Client: My target is the HEXXH motif-containing protein from Thalassobaculum litoreum: MLNDILDARAVRIDDADVYFSPWRGTARPASGFLHAVFVFSIVMQFLKTAYLAGKEQGGSLEDRIRLEQARLEHAVDGTTQLIKRIGLDWLENLVFDNLNRALQEVRQHG

The starting design is an 83-residue minibinder: MSKIVLEAFYIVMKDQLKIVKKAKSPKARKKLIDAFLQQKELAESLGAKELDKLFSKIEKNKGDYKKFIKSLEKAIDLMEKEL

Backbone model:
């Protein structure tokens, strides 16, 4: 699905726009990069929910949250550039709504 | 649209299974199970209503860690066959 959409537009998103993936530590095709951003945005939301429920500090969960926060923050500019080049509003909304939820500070209330 | 979300949740749930399996205490297990089940609303908001049955089956076992793990593993296997 995502690969097919990008392939239909790929002539204008060629190899010169290879995107660095913080999860792989190397440059990736546009479709692989966006898929990782979406997947790890969901992972991050889970990690933050679990962290708040247990209110753990300094544990392996907190370390994983810091790692994924840094990776997602590193990917923001590439995501922004690529989504603008693709120009599909539904894909832009899907990716950025999820990414913004993942990067939001968690409200301490309870 | 929903296939993109389904593929993402398949990958996510495999990672989450690993995290939940590392939990040692009943308190840690309960919080991870509860966090997992809250994703039902996220999946719905992302257009993946096909996951509702899977989440509901897993939710029936929220009070039994071993049964929760088995039902999560079964759900991942079913998603793999559909994808």
């Amino acid at each position: 699905m995502l690969n097919d959409i990008l392939d239909a537009r790929a002539v204008r998103i060629d190899d010169a726009d290879v995107y660095f993936s913080p999860w792989r530590g190397t440059a990736r095709p546009a479709s692989g990069f966006l898929h990782a951003v979406f997947v790890f945005s969901i992972v991050m939301q889970f990690l933050k929910t679990a962290y708040l429920a247990g209110k753990e500090q300094g544990g392996s969960l907190e370390d994983r949250i810091r790692l994924e926060q840094a990776r997602l923050e590193h990917a923001v500019d590439g995501t922004t550039q690529l989504i603008k080049r693709i120009g599909l509003d539904w894909l832009e909304n899907l990716v950025f709504d999820n990414l913004n939820r993942a990067l939001q500070e968690v409200r301490q209330h309870g | 649209m929903s296939k993109i979300v389904l593929e993402a949740f398949y990958i996510v749930m495999k990672d989450q299974l690993k995290i939940v399996k590392k939990a040692k205490s009943p308190k840690a297990r309960k919080k991870l199970i509860d966090a997992f089940l809250q994703q039902k609303e996220l999946a719905e908001s992302l257009g993946a209503k096909e996951l509702d049955k899977l989440f509901s089956k897993i939710e029936k076992n929220k009070g039994d860690y071993k049964k929760f793990i088995k039902s999560l593993e079964k759900a991942i296997d079913l998603m793999e066959k559909e994808l």

How does it sit?

Consultant: All structures and binding outcomes here come from computation, not measurement. Two binder helices cover a largely hydrophobic, helical surface. On helix 1, I4 meets target M1 and L2, while A8, I11, V12, Q16 and I19 run along target F38, V39, I42, F46 and L47. Binder D15 forms a salt bridge with target R64. On helix 2, K31, L32, A35, L42 and L46 cover target A53, A50, F46, I42 and F38.

Client: The first trial is D34K, in helix 2. What happens?

Consultant: It is predicted to diminish binding sharply. Binder D34 has no stable target contact, and the variant cannot be placed reliably, so contacts don't explain the loss.

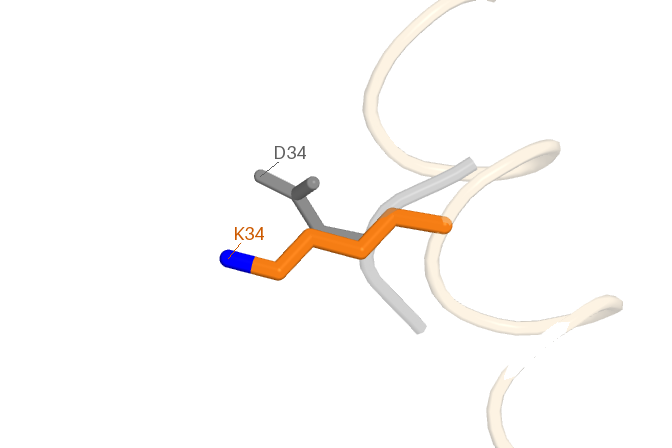
D34K, with the old side chain gray and the new orange; target residues, otherwise blue, are too distant to appear. Here and below, any dashes link polar atoms that lie close in one sampled model; the text counts only contacts that most of the models share.

Client: And S45Q, in the same helix?

Consultant: This mutation is predicted to boost binding greatly, and it enters the baseline, our best design so far. Neither residue holds a target contact. Glutamine favors helices more than serine does, but the cause is unclear.

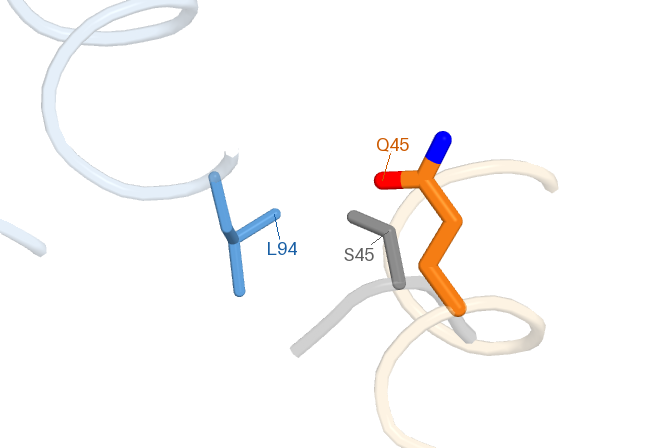
S45Q near target L94, with the old binder overlaid on the new pose.

Client: What about I4Q, A23I and A35Y together?

Consultant: Predicted binding diminishes greatly. Binder position 4 trades packing against target H35 for hydrogen bonds to M1 and D4. Loop residue I23 only grazes the target, while Y35 reaches target Q45, F46 and T49. The pose moves, and no single mutation can be blamed.

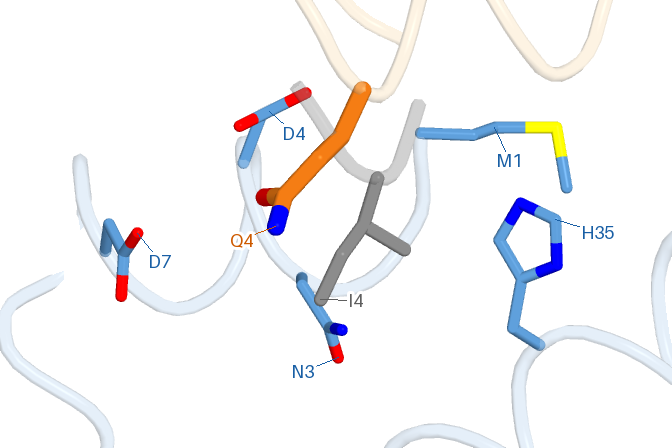
I4Q with target M1, N3, D4, D7 and H35.

Client: M1V, L42M and E50D?

Consultant: They leave predicted binding about the same. Binder M42 rests against target F38 and I42, where leucine brushed I42 and N98, and positions 1 and 50 stay out of contact. The baseline stands.

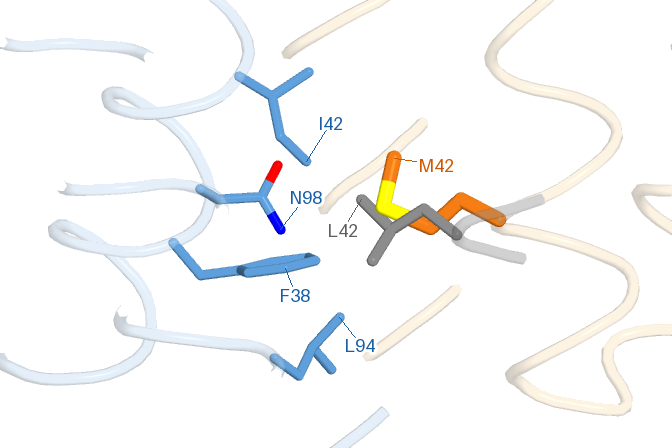
L42M with target F38, I42, L94 and N98.

Client: How does E82I, in helix 4, fare?

Consultant: It is expected to diminish binding severely. Binder E82 has no lasting target contact, and no reliable pose emerges with isoleucine, leaving the loss unexplained.

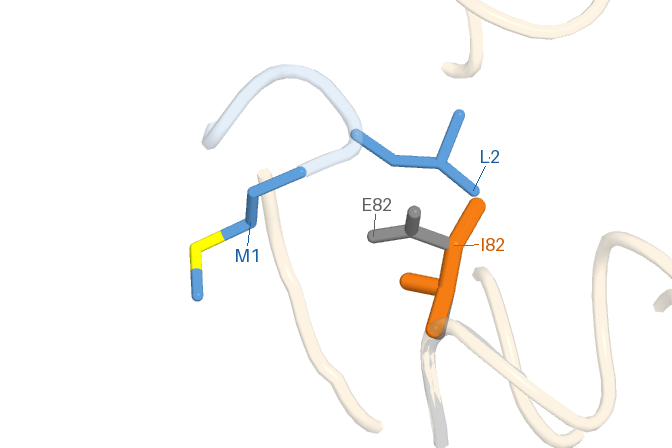
E82I overlaid on the earlier pose, near target M1 and L2.

Client: A28E, in helix 2?

Consultant: Modelled binding is greatly diminished. Binder A28 grazes target E56, so glutamate may bring like charges together, though the variant has no dependable pose to confirm that.

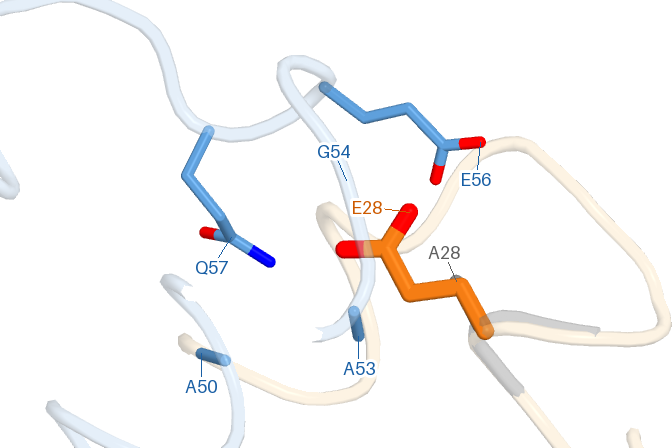
A28E overlaid on the earlier pose, near target A53, E56 and Q57.

Client: What does V5L do in helix 1?

Consultant: It is predicted to diminish binding. Valine has no steady partner, whereas leucine reaches target N3 and H35. The binder shifts, perhaps accommodating the longer side chain at the expense of overall fit.

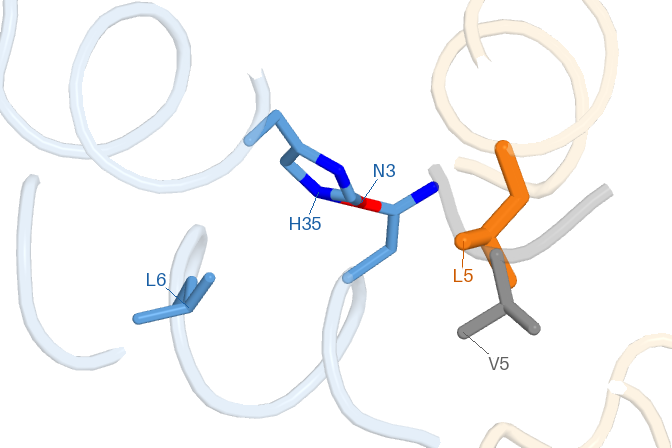
V5L with target N3, L6 and H35.

Client: And Q16F, further along?

Consultant: Predicted binding is essentially unchanged. Both side chains lie against target F46, so an aromatic ring apparently adds little. The baseline keeps Q16.

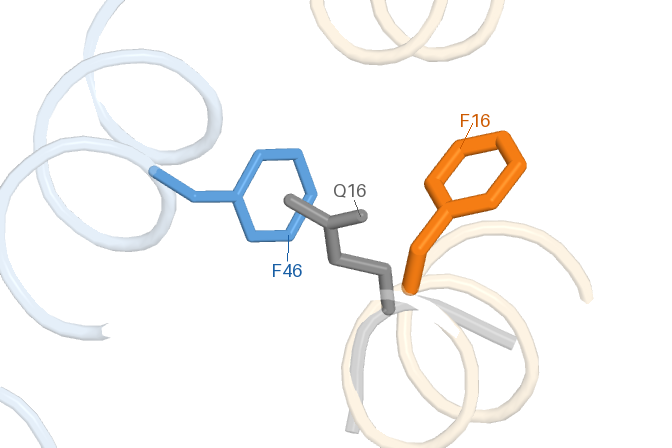
Q16F beside target F46, with the old binder overlaid on the new pose.

Client: The next trial combines L42D, L46F and E50D.

Consultant: Together they are predicted to diminish binding greatly. The new phenylalanine meets target F38 and L94, but binder position 42 loses its light contacts with target I42 and N98. E50D also appears in the earlier neutral trial, so suspicion falls on the other two: a charge beside a hydrophobic patch, or too much bulk.

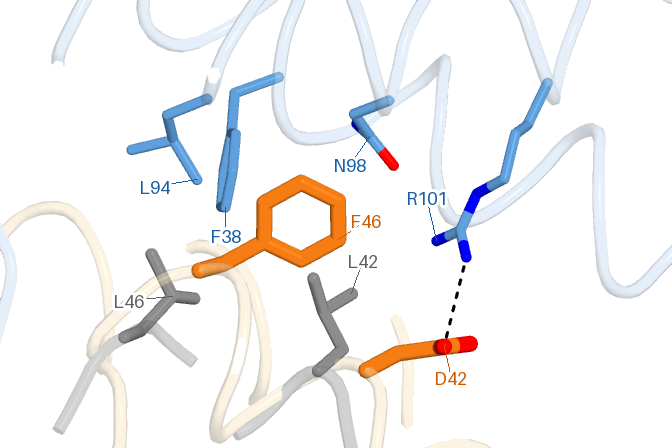
L46F and L42D near target F38, L94, N98 and R101, with the old binder overlaid on the new pose.

Client: E7M, D15N and A48L?

Consultant: Expected binding diminishes steeply. Binder position 7 loses its faint contact with target H35, and loop position 48 stays unengaged. Neutral N15 cannot keep the salt bridge to target R64, a plausible cause that this trial doesn't isolate.

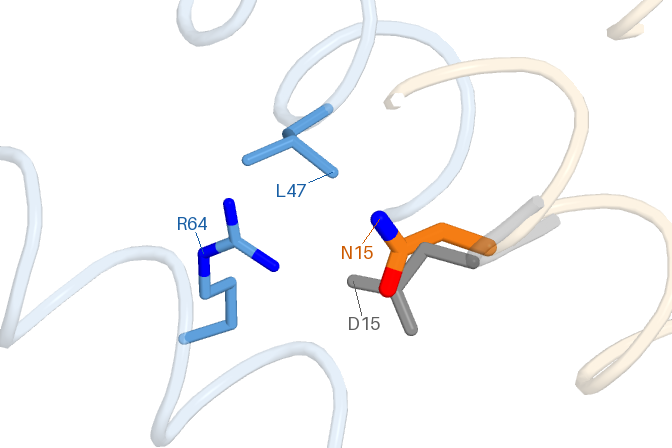
D15N near target L47 and R64, with the old binder overlaid on the new pose.

Client: What about I4K alone?

Consultant: That is predicted to diminish binding heavily. Isoleucine sits against target H35, while lysine only skims M1, N3 and H35 in an altered pose. A long, charged side chain seems a poor substitute for compact packing.

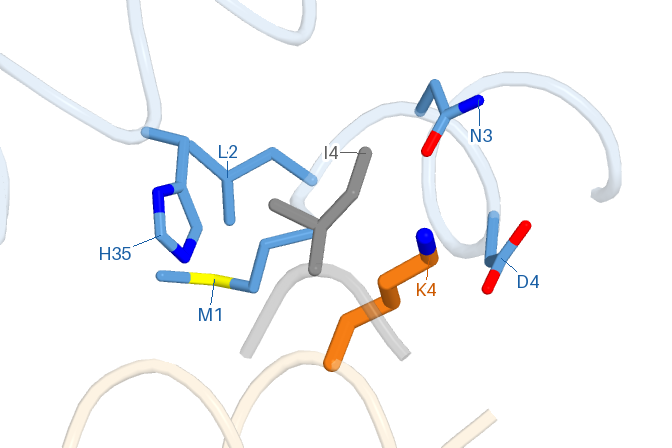
I4K with target M1, L2, N3, D4 and H35.

Client: And A28V?

Consultant: Modelled binding holds about level, so the baseline keeps alanine. Valine turns a glancing contact with target E56 into packing on A53 and E56. Its tolerance suggests that glutamate's problem here is charge or length.

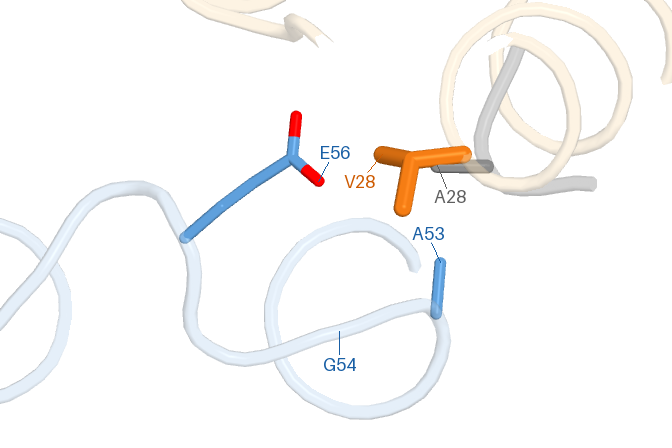
A28V with target A53, G54 and E56.

Client: How about L6I, F36W and L46V?

Consultant: The set is predicted to diminish binding strongly. Binder I6 makes no steady contact, W36 leans more fully on target F46, and position 46 moves from target F38 to I42. In the shifted pose, binder D15 loses its salt bridge to target R64, which may outweigh the added packing.

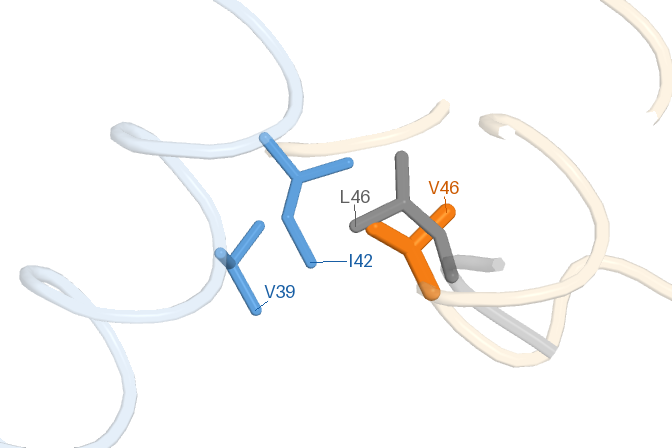
L46V near target V39 and I42, with the old binder overlaid on the new pose.

Client: I19V, Q45G and L72I?

Consultant: These are predicted to boost binding, and all three join the baseline. Binder V19 still meets target F46 and adds a backbone hydrogen bond to Q57. Positions 45 and 72 have no stable target contact before or after. As the binder resettles, I4 gains a backbone hydrogen bond to target H35, A8 meets that histidine, and D15 meets target V43. The smaller valine may allow closer seating, but the credit cannot be divided.

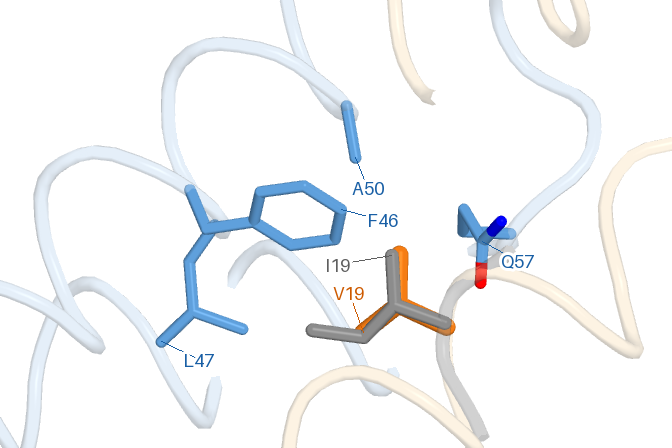
I19V with target F46, L47, A50 and Q57.

Client: What does Q39F do in helix 2?

Consultant: It greatly diminishes predicted binding. Glutamine brushes target I42, while phenylalanine engages F46, T49 and A50. The ring seems to lever helix 1 out of place: binder I4 loses its hydrogen bond to target H35, A8 leaves that residue, and I11 leaves target V39.

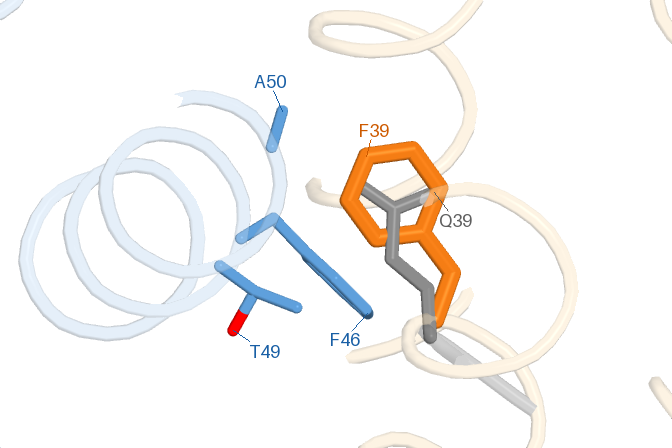
Q39F near target F46, T49 and A50, with the old binder overlaid on the new pose.

Client: I4Y, E7V and F36H?

Consultant: Binding is predicted to diminish sharply. Binder Y4 still touches target H35 but lacks the backbone hydrogen bond, position 7 moves from target H35 to V39, and position 36 loses its slight contact with target F46. A looser hold around target H35 may be responsible.

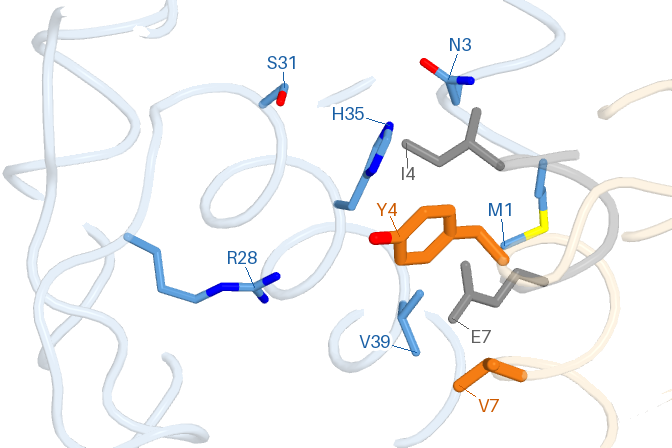
I4Y and E7V with target M1, N3, R28, S31, H35 and V39.

Client: And I4T, V12I and S25K?

Consultant: Little changes in predicted binding, and the baseline stays. Binder T4 loses packing but retains the backbone hydrogen bond to target H35. I12 covers target V39 and I42 as valine does. Loop residue K25 keeps the backbone bond to target E56, replacing serine's other hydrogen bond with packing.

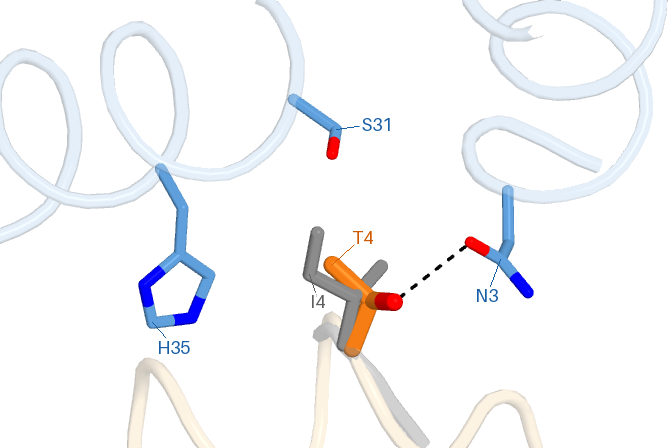
I4T with target N3, S31 and H35.

Client: Which design is best overall?

Consultant: The one carrying I19V, S45G and L72I relative to the start: MSKIVLEAFYIVMKDQLKVVKKAKSPKARKKLIDAFLQQKELAEGLGAKELDKLFSKIEKNKGDYKKFIKSIEKAIDLMEKEL

It is predicted to bind far better than the starting design, with a confidently modelled interface.

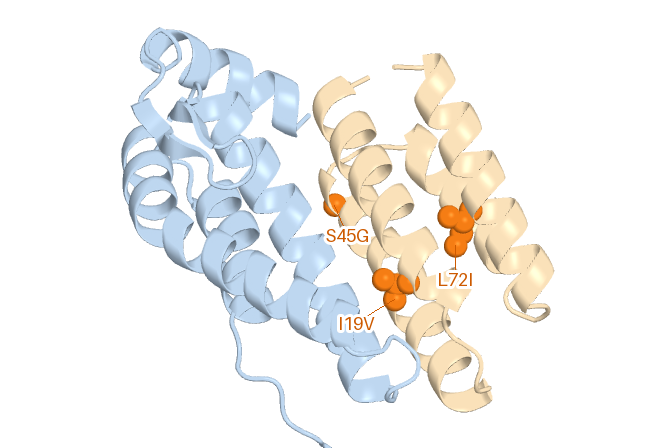
The final complex, with the target pale blue, the binder pale orange and side chains that differ from the start as orange spheres.

Client: So what does this target want?

Consultant: The predictions favor compact, mostly hydrophobic side chains on binder helix 1: I4 and A8 at target H35, I11 and V12 at target V39, and V19 at target F46. On helix 2, L32 and A35 also cover target F46, while L42 and L46 cover target F38. Polar anchors appear to set the alignment: acidic D15 pairs with target R64, and backbone hydrogen bonds reach target H35, E56 and Q57. Binder positions 16 and 28 tolerate phenylalanine and valine respectively, and T4, I12 and M42 are tolerated in combinations.

The predictions disfavor lysine at binder position 4, glutamate at 28, extra bulk at 5 or 39, and combinations that break the salt bridge. Even D34K and E82I, at positions without steady contacts, are costly. Added packing seems a poor trade when it displaces the existing anchors.